Substitutions in a nanobody against an Actinomycetes tail terminator

The target was the tail terminator from Actinomycetes.

Target sequence: MNLAAVMDEVGSKLEKVPGLRVRAYNADSVAPPAAIVLLPEEITYDETYARGSDSMTLIVDVLVGKASDRASRTTLAEYADGSGVKSIKRTVDNSDSNRYRSCDTVTVRKCEFPVASMGGIEYLMASFHVDITGPGA

Starting nanobody (VHH), numbered sequentially along the chain: QVQLVESGGGLVQPGGSLRLSCVDSRSSDLIKSRNWYRQAPGKERELVAALRSNGRTNYADSVKGRFTISRDNAKNTVYLQMRDLKPEDTAVYYCNLIYLSPFLENPWGQGTQVTVSS

In silico complex, binder last:
Amino acid sequence: MNLAAVMDEVGSKLEKVPGLRVRAYNADSVAPPAAIVLLPEEITYDETYARGSDSMTLIVDVLVGKASDRASRTTLAEYADGSGVKSIKRTVDNSDSNRYRSCDTVTVRKCEFPVASMGGIEYLMASFHVDITGPGA
Amino acid sequence: QVQLVESGGGLVQPGGSLRLSCVDSRSSDLIKSRNWYRQAPGKERELVAALRSNGRTNYADSVKGRFTISRDNAKNTVYLQMRDLKPEDTAVYYCNLIYLSPFLENPWGQGTQVTVSS
Repeated sequence: MNLAAVMDEVGSKLEKVPGLRVRAYNADSVAPPAAIVLLPEEITYDETYARGSDSMTLIVDVLVGKASDRASRTTLAEYADGSGVKSIKRTVDNSDSNRYRSCDTVTVRKCEFPVASMGGIEYLMASFHVDITGPGA
Repeated sequence: QVQLVESGGGLVQPGGSLRLSCVDSRSSDLIKSRNWYRQAPGKERELVAALRSNGRTNYADSVKGRFTISRDNAKNTVYLQMRDLKPEDTAVYYCNLIYLSPFLENPWGQGTQVTVSS
């Protein structure tokens, strides 16, 4: 499974979300709403006996907007919904209508809602745990 | 806001043992590592032990073989088991989290005093 190709393909799906910017991992300034695809903590190789299969969990961080802005809460809810045009899970999950070339399965399994603090200002975030499997080398 | 609460410090004789606890008010899978630091009077704060989310541990040379970092996921608590304590272990011990996300600030506890003296 090619890590860079998978991360790029997840990023390309996220770019289809209206109004959402997808940023490089090391961007110094970020204008919300913005998403970053983080490197995984680890890749597990050859998880299955029948065929070598790699697995990993990617984190997609979505910085939504300032906590003081009422629009931020509405937008956060739309990103976290399991359906809808802004749904991160719907946009990222692989399906017959949303296929991936770089891996076999993509499933958003969990969303957490941390509060970011940048320059003393609180921002709402949604952090998505994306489980991925793909062919071994 | 994530809040860290340390406990378990106190006065102990050389050769004794203590177990420090740090309770994270929120459970989160966004944490990359859970760390213990210490600061003795007149010295810089130093890393004592680190526990990464993948289970890997790291220790300062001065505490290897004597200190063990561990975690209880059910209680959202990280521990520092300190054995064979020495006077040079006297310090304020702080717990700290490092997050995976560049958007999240890495919180510090307020610290717990450990004093090792006869």

All complexes described here were modeled, and the binding outcomes drawn from them are predictions, not measurements.

Design 1 made the substitution F103→Y in CDR3 of the starting nanobody, the first template, and was predicted to bind about as well. Both rings lay against target V30, I36, D61 and M125. Tyrosine traded target L63 for M118, while binder L104 lost touch with target M125. This largely hydrophobic patch seemed to tolerate a hydroxyl without benefiting from it. The template was unchanged.

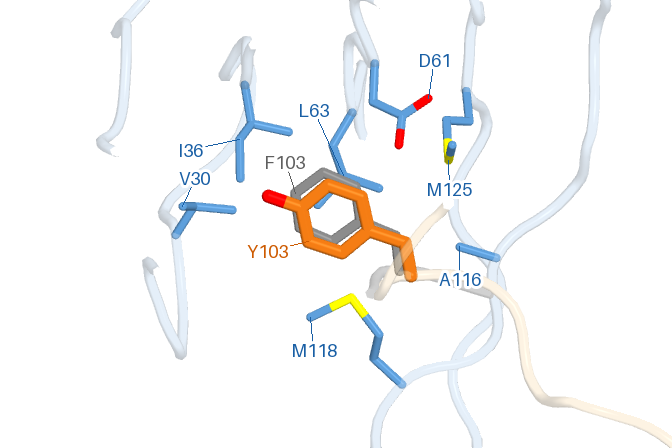
F103→Y, with the old side chain in gray, the new one in orange, and target residues including V30, I36, D61, L63, M118 and M125 in blue. Throughout, dashed lines are the polar contacts of just the one model drawn; some don't hold up in repeat predictions, and the text doesn't count them.

Design 2, L30→P in CDR1, was disfavored by the calculation. Leucine had rested on target E112, P114 and S127, whereas the variant could not be placed reliably. Proline has less reach and restricts the backbone, and either property could have spoiled the fit of the loop.

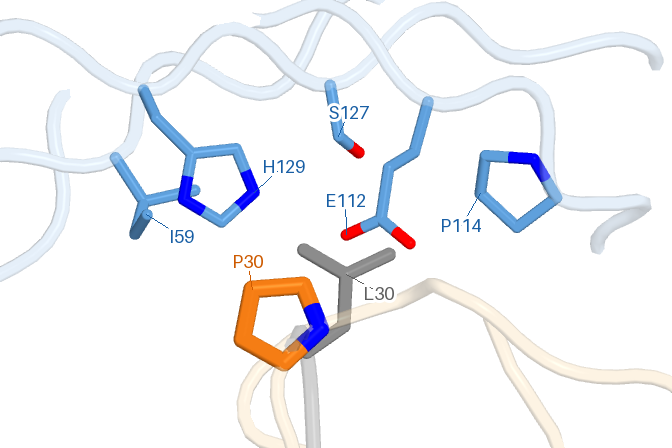
L30→P laid onto the template's pose, near target I59, E112, P114, S127 and H129.

Design 3 carried D29→R in CDR1 and was predicted to bind worse. Aspartate had formed a salt bridge with target K110 and a backbone hydrogen bond to target E112. No dependable pose emerged for arginine, but putting a positive charge beside that lysine probably turned attraction into repulsion.

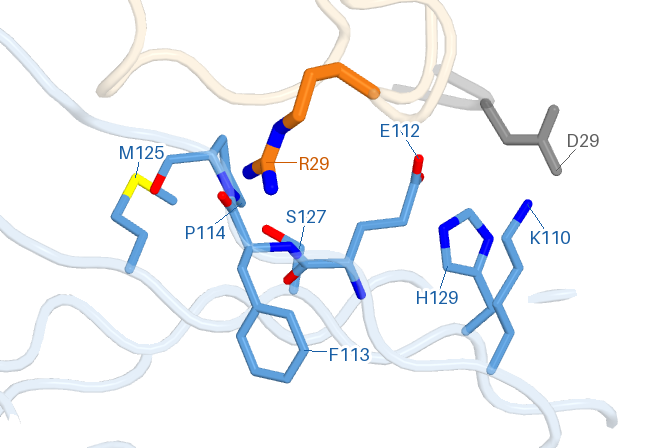
D29→R superimposed on the template's pose, with target residues including K110, E112 and H129.

In design 4, S101→I in CDR3 was strongly disfavored. Serine had hydrogen-bonded to target D61, and with isoleucine the modeled binding arrangement became uncertain. The larger, nonpolar side chain could not make that bond and may have been too bulky for the space beside the carboxylate.

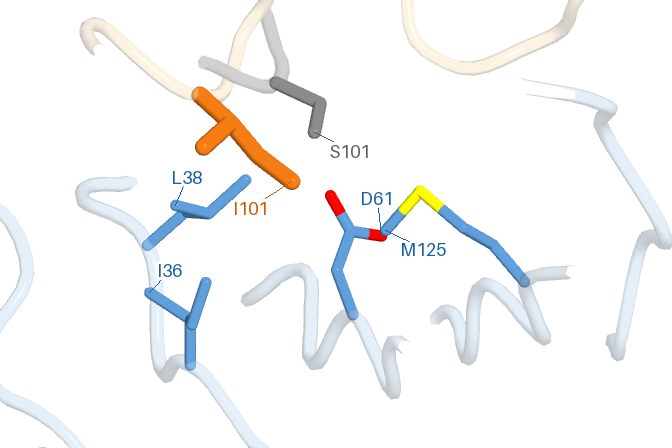
S101→I beside target I36, L38, D61 and M125.

Design 5 combined L100→K and F103→Y in CDR3 and was predicted to bind better. Leucine had merely leaned on target E41, while lysine formed a salt bridge with it and also touched target I59. Y103 kept the ring's contacts except for target L63. Elsewhere, binder L30 gained target I59 and binder L104 lost target M125. Since F103→Y alone had changed little, the lysine, with a charge complementary to E41, was the likelier source of the gain, though it was never tested alone. This design became the template.

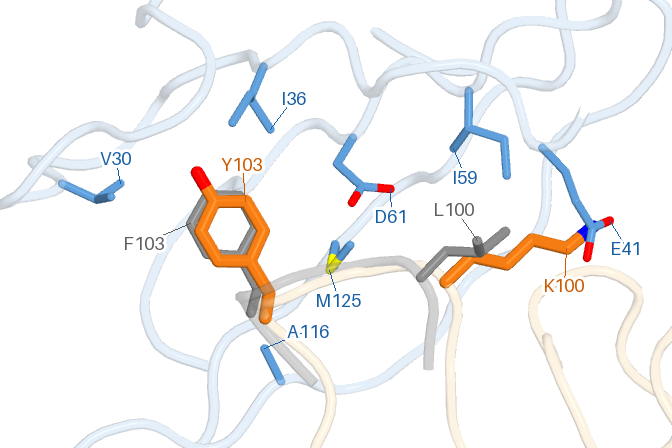
L100→K and F103→Y among target V30, I36, E41, I59, D61, A116 and M125.

Design 6 paired L30→W in CDR1 with L104→V in CDR3, and the calculation disfavored it heavily. In the template, L30 touched target I59, E112, P114 and S127, with a backbone hydrogen bond to E112, and L104 touched target P114 and A116. The variant had no trustworthy pose. Tryptophan may have been too large or valine too short, but their effects could not be separated.

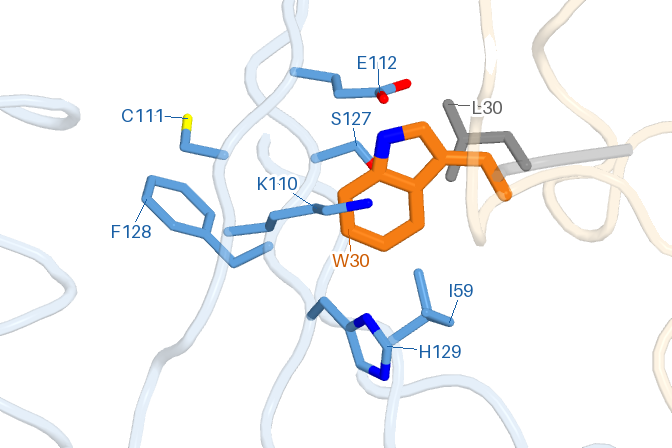
L30→W with target residues including I59, K110, E112, S127 and H129.

With S101→K, design 7 was predicted to bind much worse. Lysine might have been expected to replace serine's hydrogen bond to target D61 with a salt bridge, yet the model settled on no clear arrangement. Together with the isoleucine result, this suggested limited room at position 101, even for a complementary charge.

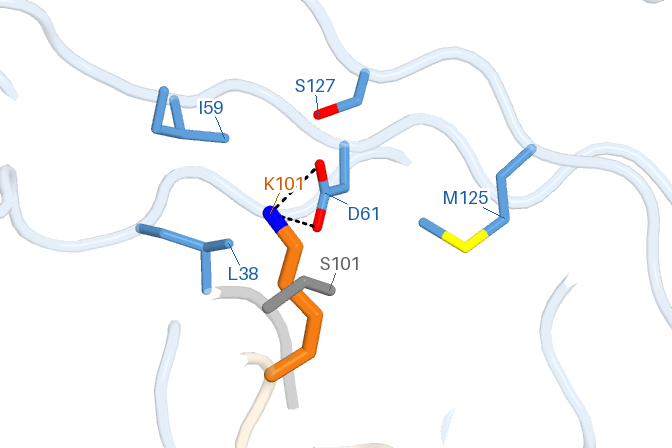
S101→K near target L38, I59, D61, M125 and S127.

Design 8 introduced D29→S and was disfavored. Serine hydrogen-bonded to target E112, but the salt bridge to target K110 was gone. Binder S28 also lost its hydrogen bond to E112, and binder L30 its contact with target I59, although binder Y103 picked up target L63. A negative charge here apparently helped seat the surrounding stretch of CDR1.

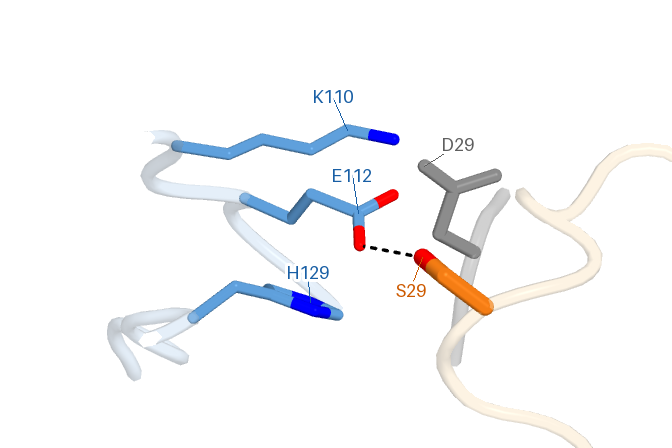
D29→S alongside target K110, E112 and H129.

Design 9, L30→F, was predicted to bind far worse. Leucine's contacts with target I59, E112, P114 and S127 gave way to an unresolved pose. Phenylalanine is also hydrophobic, so the site probably depended on leucine's size and shape, which a broad, rigid ring could not match.

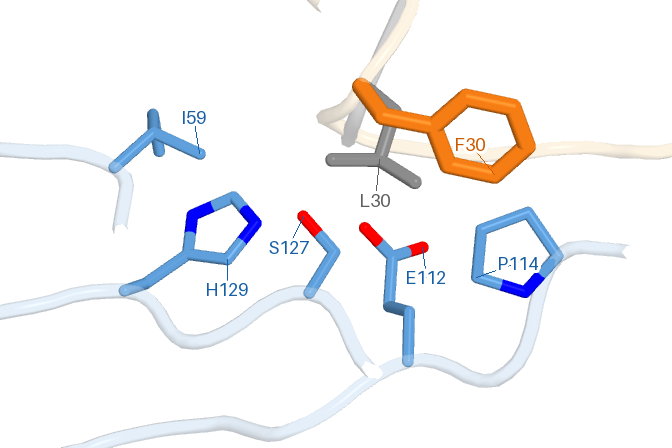
L30→F with target I59, E112, P114, S127 and H129.

In design 10, S53→K in CDR2 was disfavored by the calculation. Serine had hydrogen-bonded to target E41, while lysine found no lasting partner despite the nearby acid. Binder L30 and P102 lost target I59 and L38, respectively, and binder Y103 and L104 gained target L63 and M125. With binder K100 already paired to E41, another long, positive side chain may have had nowhere useful to go.

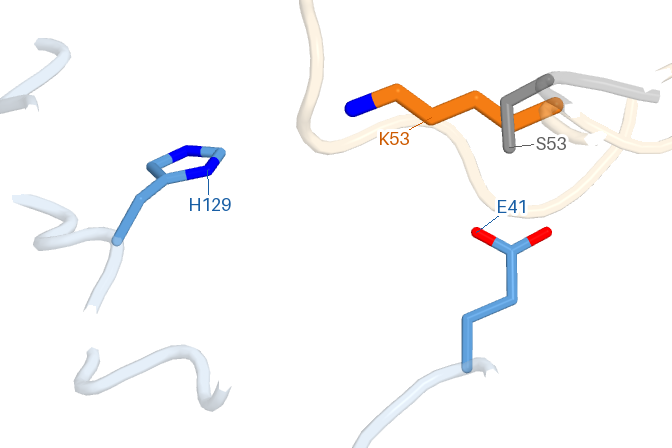
S53→K near target E41 and H129.

Design 11 made the substitution L30→T and was strongly disfavored. The variant's position on the target was too uncertain to assign contacts. Threonine, shorter and more polar, probably could not cover the surface that leucine spanned between target I59 and P114. Smaller residues thus seemed to suit this site poorly, as larger ones had.

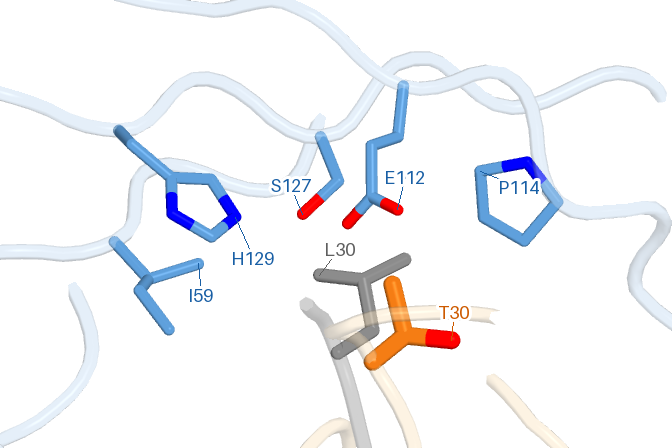
L30→T among target I59, E112, P114, S127 and H129.

Design 12 carried D29→E, which the calculation favored. Glutamate kept the salt bridge to target K110 and the backbone hydrogen bond to target E112. It also lay against K110 and formed a new salt bridge to target R109, while binder L104 regained target M125. The extra methylene presumably let the same negative charge reach further into this basic patch. This design became the template.

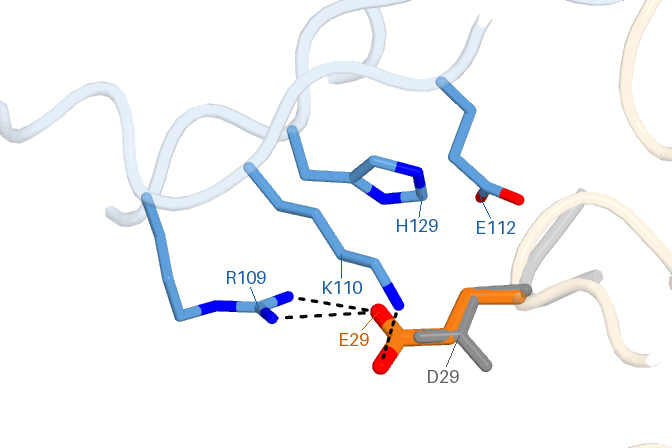
D29→E beside target R109, K110, E112 and H129.

Design 13, L104→I, was predicted to bind better. Both isomers touched target P114 and M125, so their own contacts did not explain the gain. Binder Y103 newly reached target M118, hinting that branching closer to the backbone adjusted how CDR3 sat. The substitution was carried into the template.

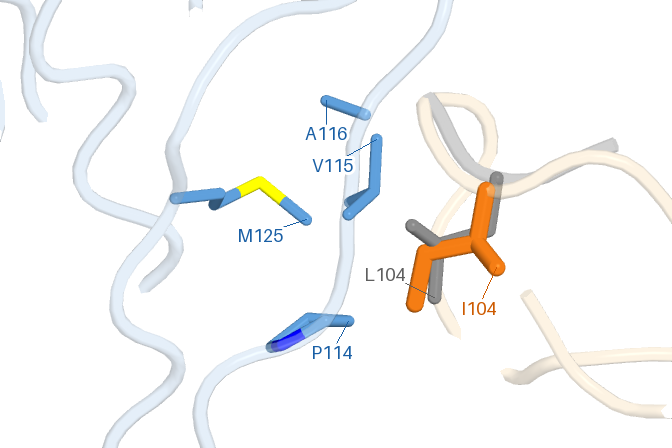
L104→I with target P114, V115, A116 and M125.

Design 14 joined K32→Y in CDR1 with Y103→L and was predicted to bind worse. Position 32 stayed against target E41. Y103 had touched target V30, I36, D61, L63, M118 and M125 and shared a main-chain hydrogen bond with target S117, but leucine retained only M125. Elsewhere, binder S53 gained a hydrogen bond to E41, and binder K100 went from simply touching E41 to forming a salt bridge with it and contacting target I59. The shrunken footprint at 103 was a plausible cause, but neither substitution was tested alone.

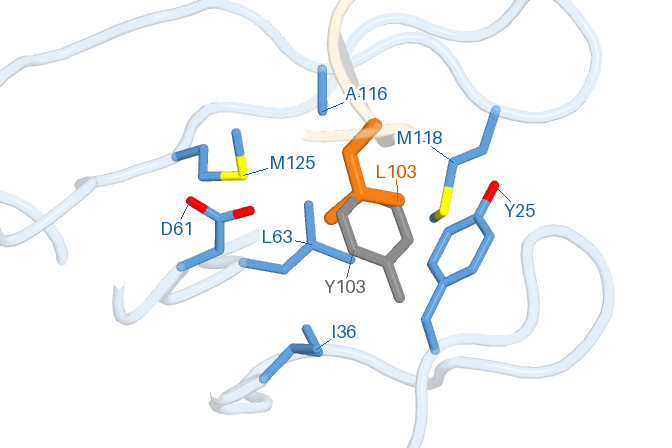
Y103→L with target residues including I36, D61, L63, M118 and M125.

In design 15, the reversion Y103→F was neither favored nor disfavored. Phenylalanine lost target V30 but kept the other contacts, including the main-chain bond to target S117. As in design 1, the hydroxyl appeared to matter little. The template kept Y103.

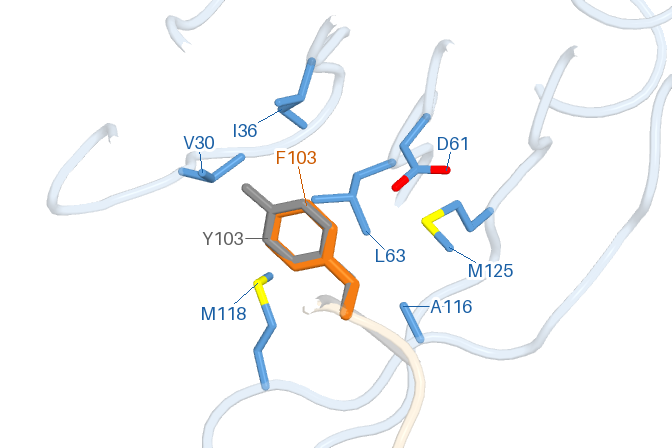
Y103→F among target V30, I36, D61, L63, A116, M118 and M125.

Design 16 combined S101→V with Y103→L and was predicted to bind about as well as the template. Valine gave up the hydrogen bond to target D61 and instead nestled against target D61 and M125. Leucine this time touched target Y25, L63, A116, M118 and M125 and preserved the main-chain bond to S117. Binder K100 gained target I59, and binder I104 lost target M125. In this pairing, neither the serine hydroxyl nor the aromatic ring was essential, perhaps because compact valine fitted where isoleucine and lysine had not. The template was retained.

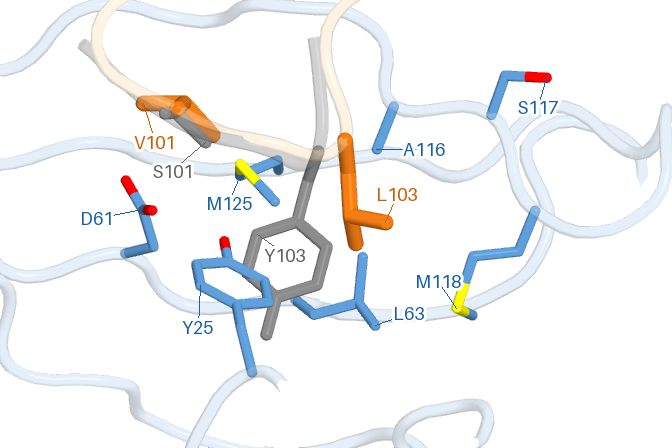
S101→V and Y103→L near target Y25, D61, L63, A116, S117, M118 and M125.

The best design overall was design 13, carrying D29→E, L100→K, F103→Y and L104→I. It was predicted to bind far better than the starting nanobody, and its interface was modeled with confidence.

Final sequence: QVQLVESGGGLVQPGGSLRLSCVDSRSSELIKSRNWYRQAPGKERELVAALRSNGRTNYADSVKGRFTISRDNAKNTVYLQMRDLKPEDTAVYYCNLIYKSPYIENPWGQGTQVTVSS

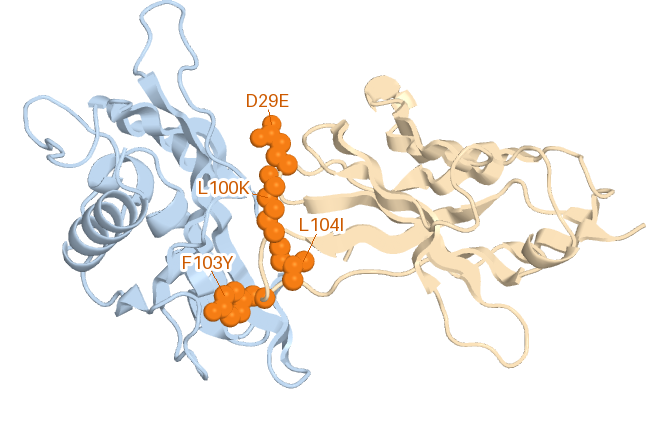
The whole final complex, with the target in pale blue, the binder in pale orange and the side chains that differ from the start as orange spheres.

Against this target, the predictions favored an interface carried mainly by CDR1 and CDR3. In CDR1, they preferred an acid at binder position 29, especially a glutamate reaching target R109 and K110. They also preferred leucine at 30, which in the final model lay among target I59, E112, P114, S127 and H129. Around target E41, they supported keeping serine at binder position 53 and, probably, placing lysine at 100, although the final model showed that lysine touching E41 without a salt bridge.

Further along CDR3, the predictions favored a small residue at 101 beside target D61, and isoleucine over leucine at 104 against target P114 and M125. Position 103 called for a hydrophobic side chain covering the target patch around I36, L63, M118 and M125. Tyrosine and phenylalanine served about equally, and leucine matched tyrosine when paired with V101. The changes to avoid, by these calculations, were removing or reversing the charge at 29, replacing L30, putting isoleucine or lysine at 101, and adding a lysine merely because a target acid lay nearby.